# Designing a minibinder against a pyridoxamine 5'-phosphate oxidase domain protein

The surface this binder covers combines exposed strands, a polar loop, and a helix end that leads into a loop of prolines and aspartates. It belongs to a pyridoxamine 5'-phosphate oxidase N-terminal domain-containing protein from Bacillota.

Target sequence: MNPVSLKQIMSLVEEAGTIIVSSTDENGYPNTKQMFKKVHEGLTKFWFSTNTSSIRTRQFLANSKACLYFAGKNNGLMLIGEMKVCRDSESRAMIWTEGDEKYYPLGVDDPDYCVFEFNSISGNYYFNLEKHLFTIAELNKVDKE

The binder is a helical miniprotein of 66 residues.

Starting sequence: QELSPEEEERAAELLKRLKAIKRENARAAGVPEAEAIAAGPDYTEEDLAGFTEEERELIFNFLLFV

A model of the two together, with the target as the first chain:
Amino acid sequence: MNPVSLKQIMSLVEEAGTIIVSSTDENGYPNTKQMFKKVHEGLTKFWFSTNTSSIRTRQFLANSKACLYFAGKNNGLMLIGEMKVCRDSESRAMIWTEGDEKYYPLGVDDPDYCVFEFNSISGNYYFNLEKHLFTIAELNKVDKE
Amino acid sequence: QELSPEEEERAAELLKRLKAIKRENARAAGVPEAEAIAAGPDYTEEDLAGFTEEERELIFNFLLFV
């Protein structure tokens, strides 16, 4: 991927307050939900927090295949990857943010608090009537520079 | 779509109450929390019974992106 497209992609990702998250229901249909972006590492990993009891938690436990979409004013980015449901104390502590007690009243150990970790495999960046397909392996070579 | 700070504070308080009720209902029915996750919707009719339609809407709006 050229450096200009990567800069545009990173700007879109960093400006996003929410991300459209796609999962698969038990009948094989795609489901989507807009979710708060918590933390990310470049384009490689994205984290979310949500309710352990949510339907998305059940769906990702049953089928980890996932998609993230970032809608820009004049561009769009789709990331394809795997969603990991993380309930361990290390993941919960890492993603816990001051103010989260409003959503999870029993604190970082609230049984209805869990973390999603999205691991990117590939993406498609759409800008100016062009499509820019890439793999994360390609970006990892560039990011090390 | 965006809640005011006062609406967020109210919604957080209602959610705290709703989660306490859900936990008690699951315990009374003998349903472990893990099993409740697998079984269906986030909140049952029994969980929501004591909340007005306005209160339910405020909670749902608060949780919209969670």

All the structures and binding effects here are computed, and none is measured. Each mutant is built on the best design so far, the incumbent, and compared with it. Mutations are always in the binder.

## 1. Gly40 to Ser

Consider Gly40 to Ser, at a loop position that only grazes target Ser53. Predicted affinity is neither appreciably raised nor lowered, so the starting design stays. Serine makes the same marginal contact, and its hydroxyl apparently finds nothing useful to do.

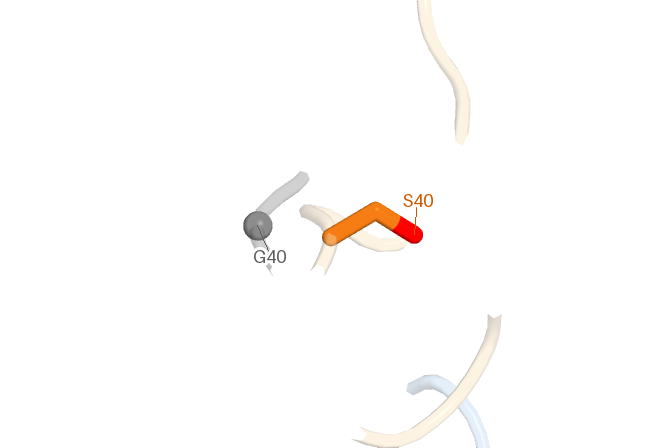
Gly40 to Ser, with the old residue gray and the new one orange; target residues, blue in close-ups, are too distant to appear here. These views use one predicted model apiece and draw its polar contacts as dashes; the text counts only contacts that most of the models share.

## 2. Phe62 to Lys

Phe62, in helix 4, rests against target Lys102 and Tyr103. Phe62 to Lys versus the incumbent: a large predicted advantage to the incumbent. The mutant cannot be placed reliably on the target. Probably it both loses aromatic packing and brings a positive charge next to target Lys102.

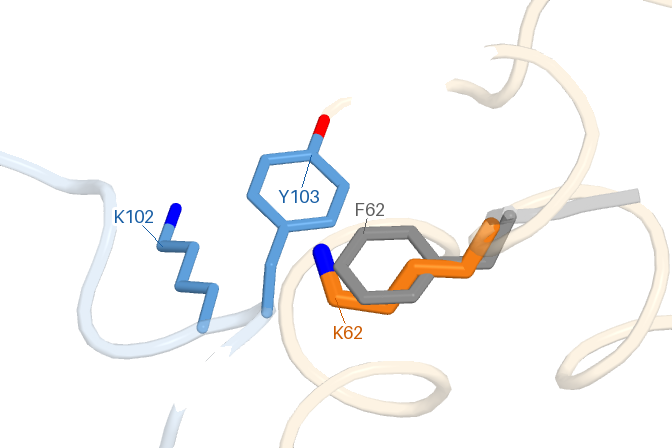
Phe62 to Lys beside target Lys102 and Tyr103.

## 3. Lys19 to Arg

Here Lys19 to Arg is examined. This helix 1 lysine hydrogen-bonds to the target's Tyr103 backbone, lies against Pro105 and forms a salt bridge with Asp112. Modelled binding is essentially unaffected, and lysine stays.

Arginine keeps the Pro105 contact and pairs with target Asp110 instead. Elsewhere, binder Val66 gains target Tyr104, while binder Ile37 leaves Thr52 and Ser53. Either cation seems to suit this acidic loop.

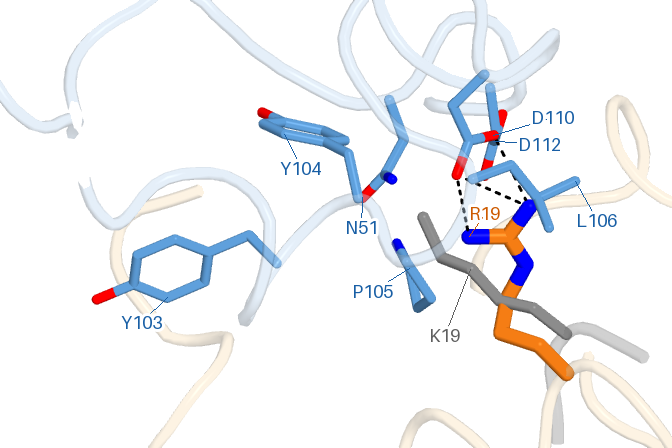
Lys19 to Arg among target residues including Tyr103, Pro105, Asp110 and Asp112.

## 4. Lys19 to Phe

Consider Lys19 to Phe, replacing the same link to target Tyr103, Pro105 and Asp112. Relative to the incumbent, predicted affinity is sharply lowered, and no dependable pose emerges. A phenyl ring offers neither a salt bridge nor a hydrogen bond. Since arginine is tolerated, positive charge is the likely requirement.

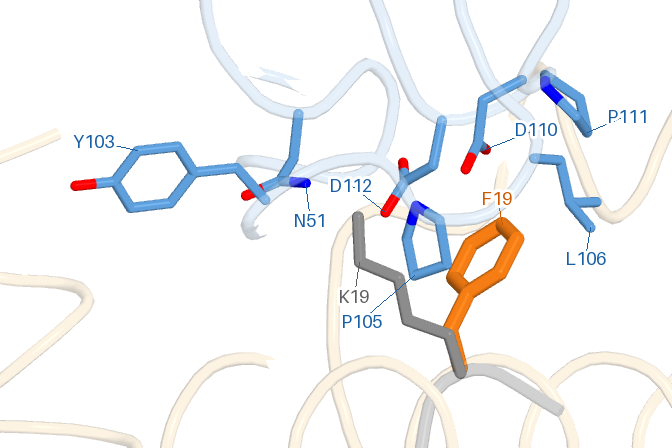
Lys19 to Phe, overlaid on the incumbent's pose, near target Tyr103, Pro105, Asp110 and Asp112.

## 5. Gly40 to Ser, Asp42 to Glu, Phe65 to Tyr

Three loop residues change. On the target, Gly40 brushes Ser53, Asp42 hydrogen-bonds to the Ser54 backbone, and Phe65 covers Thr18, Gln34, Met35 and Phe36, pairing backbones with Phe36. This mutant versus the incumbent: a large predicted advantage to the mutant, so all three mutations carry forward.

Glu42 hydrogen-bonds to target Asn51 and lies along Asn51, Ser53 and Ser54. The Ser40 backbone bonds to target Arg58, and Tyr65 retains the phenylalanine's contacts. Binder Lys19 and Tyr43 also gain bonds to Asn51, and binder Lys22 pairs with target Asp112, while Ile37 leaves target Thr52 and Ser53. Glutamate's extra reach is a plausible explanation, and Ser40 alone is neutral, but this comparison cannot divide the credit.

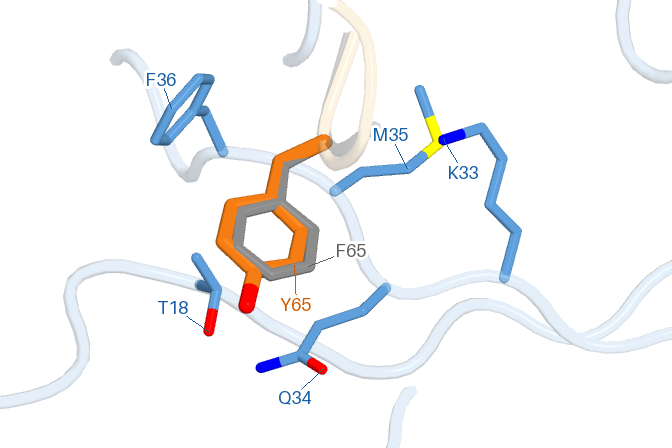
Phe65 to Tyr against target Thr18, Lys33, Gln34, Met35 and Phe36.

## 6. Ile37 to Ala, Glu42 to Arg, Phe62 to Met

Here the mutations affect Ile37 of helix 2, which sits on target Pro111 and Asp112, along with Glu42 on the target's Asn51 loop and Phe62 on its Lys102 and Tyr103. Computed binding is greatly diminished, with no trustworthy pose. The charge reversal or either loss of packing could be responsible.

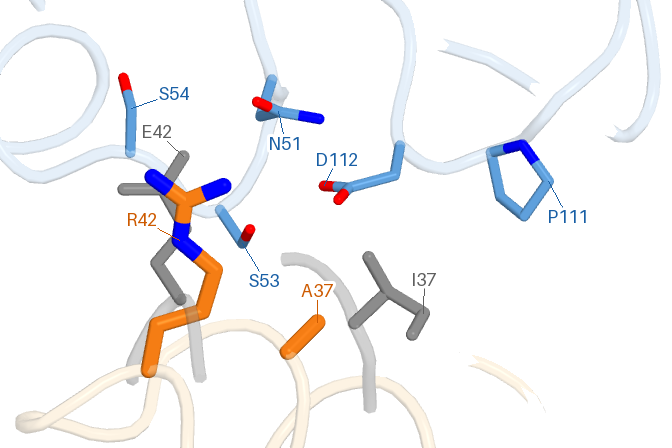
Glu42 to Arg and Ile37 to Ala with target Asn51, Ser53, Ser54, Pro111 and Asp112.

## 7. Glu42 to Ser

Consider Glu42 to Ser, shortening the side chain that meets target Asn51, Ser53 and Ser54. Expected affinity falls far below the incumbent's.

Serine holds no stable contact. Binder Lys19 also loses target Asn51, and binder Lys22 loses Ser53 and Asp112. A new salt bridge from binder Glu9 to target Lys102 does not compensate. Glu42 appears to organize a polar network extending beyond its own contacts.

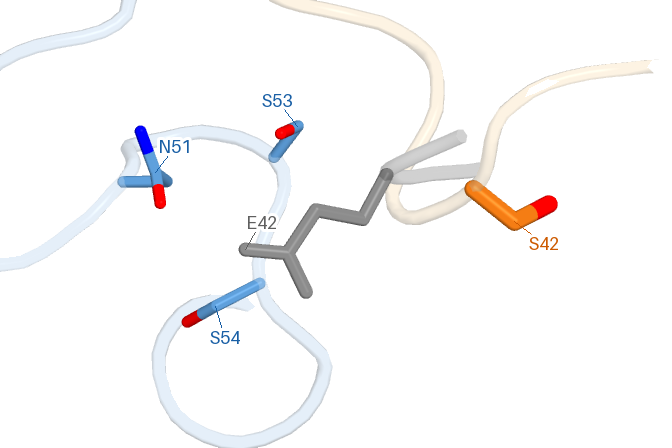
Glu42 to Ser beside target Asn51, Ser53 and Ser54.

## 8. Ile37 to Ser

Ile37 leans on target Pro111 and Asp112. Ile37 to Ser versus the incumbent: roughly a tie in predicted binding, so isoleucine stays.

The serine's backbone bonds to target Arg58. Binder Lys22 and Tyr43 lose their respective links to target Asp112 and Asn51, and Glu42 sits near the like-charged Asp112. The contacts do not explain why this costs so little, but the isoleucine seems dispensable.

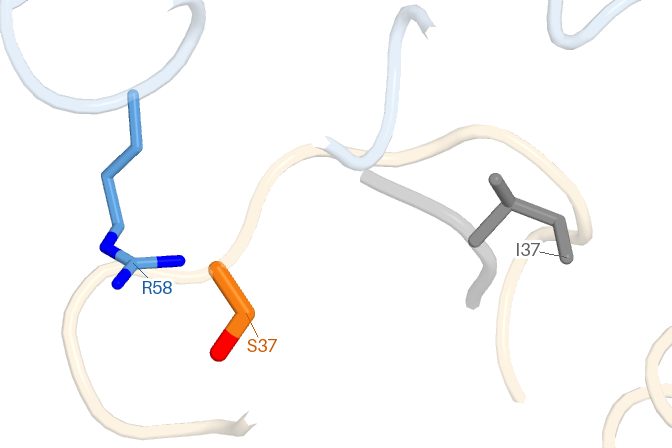
Ile37 to Ser near target Arg58, with the earlier binder overlaid on the mutant's pose.

## 9. Lys16 to His

Here Lys16 to His is examined, at a helix 1 position touching target Pro105. Predicted binding is enhanced, and this mutant becomes the incumbent.

Histidine hydrogen-bonds to the backbone of target Glu101 and Lys102 and nestles against Lys102 and Pro105. Helix ends expose carbonyl groups, which a compact ring may engage more readily than a flexible lysine.

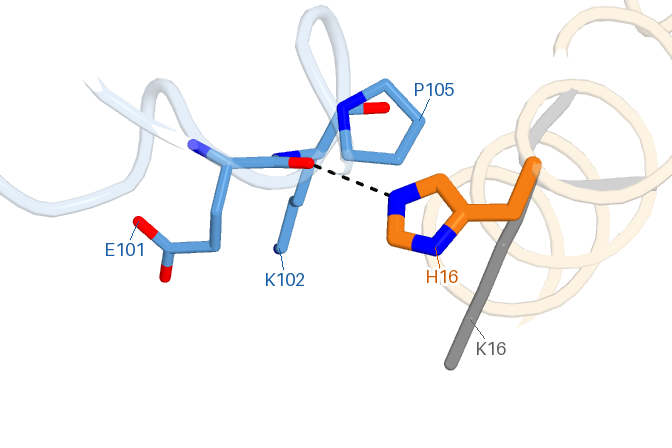
Lys16 to His with target Glu101, Lys102 and Pro105.

## 10. His16 to Tyr, Ser40 to Asp, Phe62 to Asn

Consider replacing three residues at once: His16, bonded to the target's helix end, Ser40, skimming target Ser53, and Phe62, lying on target Lys102 and Tyr103. Predicted affinity is lowered severely, and no convincing complex results. Losing the histidine's bonds and the phenylalanine's packing may both matter, but neither is isolated.

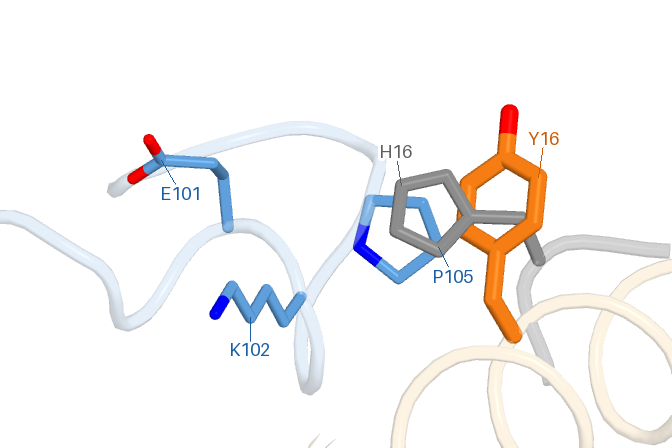
His16 to Tyr with target Glu101, Lys102 and Pro105.

## 11. His16 to Lys, Pro41 to Tyr, Tyr65 to Phe

His16 engages target Glu101, Lys102 and Pro105, the binder's loop residue Pro41 just reaches target Ser53, and Tyr65 covers the target's strands. This mutant versus the incumbent: a large computed advantage to the incumbent.

Lys16 retains only Pro105, Tyr41 pairs backbones with Ser53, and Phe65 keeps the strand contacts. Binder Val66 gains a bond to target Thr50, but Glu42 loses its bond to Asn51, and Lys22 loses Ser53 and Asp112. Undoing His16 probably explains part of the drop, and the disturbed polar network may add to it.

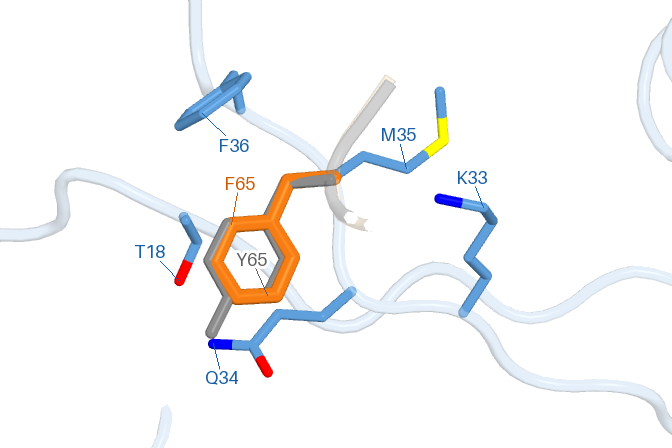
Tyr65 to Phe against target Thr18, Lys33, Gln34, Met35 and Phe36.

## 12. His16 to Ile, Glu33 to Asn, Ile37 to Val

Here His16, at the target's helix end, changes with two helix 2 residues: Glu33, lightly touching target Pro111, and Ile37, resting on Pro111 and Asp112. Modelled binding is much diminished, and the pose is uncertain. Isoleucine cannot make histidine's side-chain hydrogen bonds, which makes it a suspect, though the other mutations may contribute.

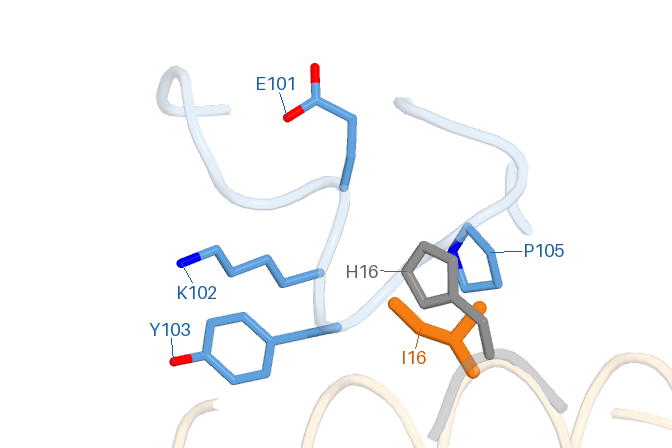
His16 to Ile near target Glu101, Lys102, Tyr103 and Pro105.

## 13. Ser40 to Ala, Glu42 to Thr, Leu64 to Lys

Consider these three loop mutations. Ser40 grazes target Ser53, Glu42 holds the target's Asn51 loop, and the Leu64 backbone bonds to target Lys33. Predicted affinity is lowered greatly, leaving no reliable pose. Threonine may be too short to replace glutamate, and the new lysine may repel Lys33, but the effects cannot be separated.

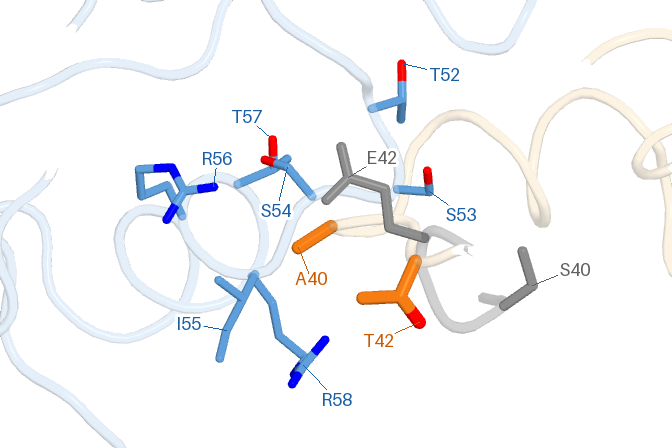
Glu42 to Thr and Ser40 to Ala, overlaid on the incumbent's pose, along target Thr52 through Arg58.

## 14. Leu63 to Glu

Leu63, in helix 4, makes only glancing contact with target Lys33 and Tyr103. Leu63 to Glu versus the incumbent: a predicted advantage to the mutant, which takes over.

Glu63 hydrogen-bonds to target Asn51 as binder Tyr43 gives up its own bond there, and the Val66 backbone gains one to target Thr50. The benefit likely comes from replacing an underused hydrophobic group with an acceptor that reaches the asparagine.

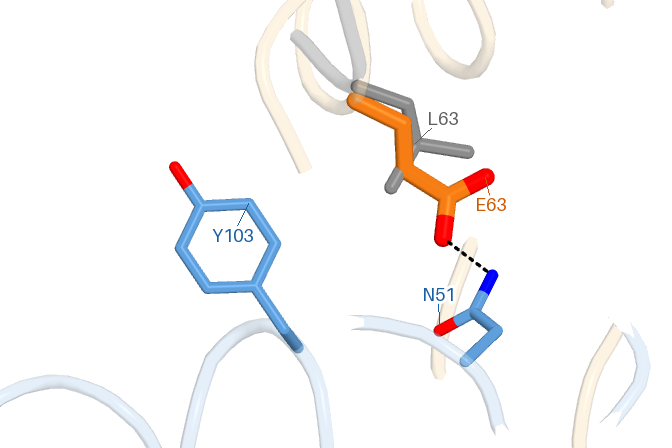
Leu63 to Glu with target Asn51 and Tyr103.

## 15. Glu42 to Asp

Here Glu42 to Asp is examined, trimming one methylene from the contact with target Asn51, Ser53 and Ser54. Predicted binding is diminished.

Aspartate touches Ser54 and bonds to its backbone but no longer reaches Asn51, and added packing of binder Val66 on target Thr50 does not make up for it. With charge unchanged, length seems to be the issue.

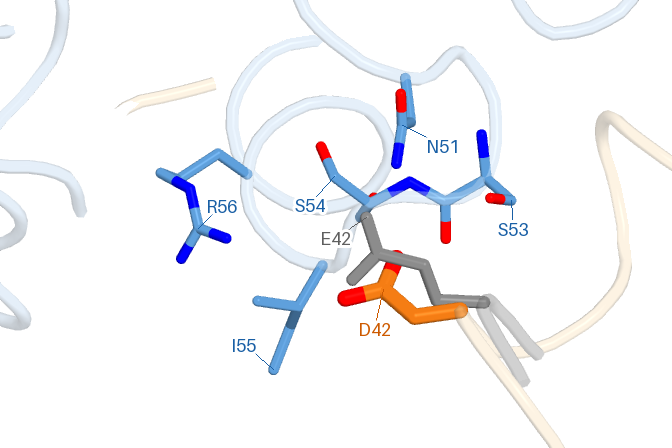
Glu42 to Asp beside target Asn51, Ser53, Ser54, Ile55 and Arg56.

## 16. Glu42 to Tyr

Consider Glu42 to Tyr, putting a ring where glutamate meets target Asn51, Ser53 and Ser54. Relative to the incumbent, computed affinity is lowered.

Tyrosine rests only on Ser53, while binder Val66 again picks up packing on target Thr50. Bulk is apparently no substitute for a well-placed carboxylate.

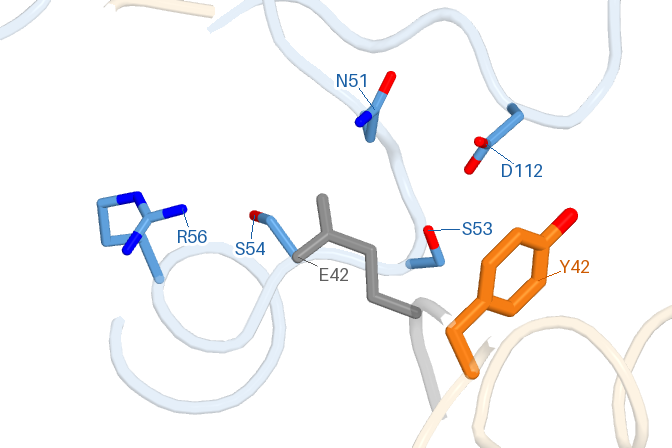
Glu42 to Tyr among target Asn51, Ser53, Ser54, Arg56 and Asp112.

## 17. His16 to Lys, Pro41 to Asn, Tyr65 to Asn

His16 bonds to the target's Glu101 and Lys102 backbone, Pro41 skims target Ser53 and Arg58, and Tyr65 lies across the strands. This mutant versus the incumbent: a predicted advantage to the incumbent.

Lys16 keeps only target Pro105, while Asn41 gains a bond to Arg58. Asn65 loses target Gln34 but preserves the other strand contacts, including the backbone pairing. Losing His16 might suffice to explain the drop, so the ring's value at position 65 remains open.

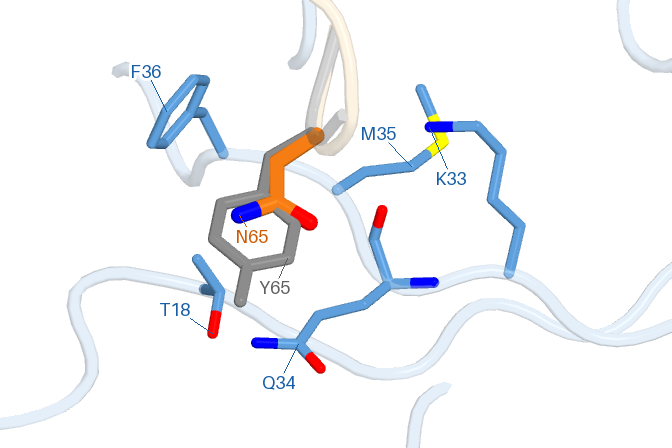
Tyr65 to Asn against target Thr18, Lys33, Gln34, Met35 and Phe36.

## What this target wants from a binder

The best design is mutant 14, which has a confidently modelled interface and is predicted to bind far better than the start. It carries Lys16 to His, Gly40 to Ser, Asp42 to Glu, Leu63 to Glu and Phe65 to Tyr.

Final sequence: QELSPEEEERAAELLHRLKAIKRENARAAGVPEAEAIAASPEYTEEDLAGFTEEERELIFNFELYV

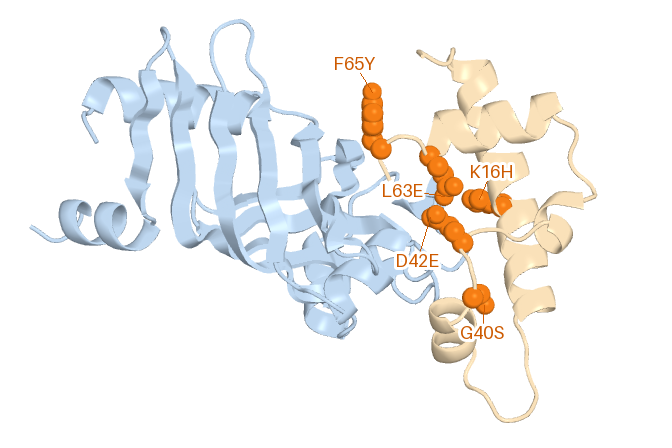
The final complex, with the target pale blue, the binder pale orange and the mutated side chains as orange spheres.

The predictions favor a polar network around target Asn51, supplied by glutamates at binder positions 42 and 63. Position 42 appears to need both reach and a suitable acceptor, since aspartate and tyrosine fare worse and serine far worse. In helix 1, they favor histidine at 16 for the target's Glu101 and Lys102 backbone, and lysine or arginine at 19 facing its acidic loop.

At the binder's C-terminus, the favored arrangement keeps Phe62 on target Lys102 and Tyr103, with the backbone of residues 64 to 66 bonded to target Lys33, Phe36 and Thr50. Tyr65 covers the strands, although its own contribution is never isolated. Positions 37 and 40 look more forgiving, each accepting serine with little change.

The predictions argue against shortening Glu42, giving up His16, replacing the cation at 19 with a hydrophobic ring, or putting lysine at 62 beside the target's own Lys102.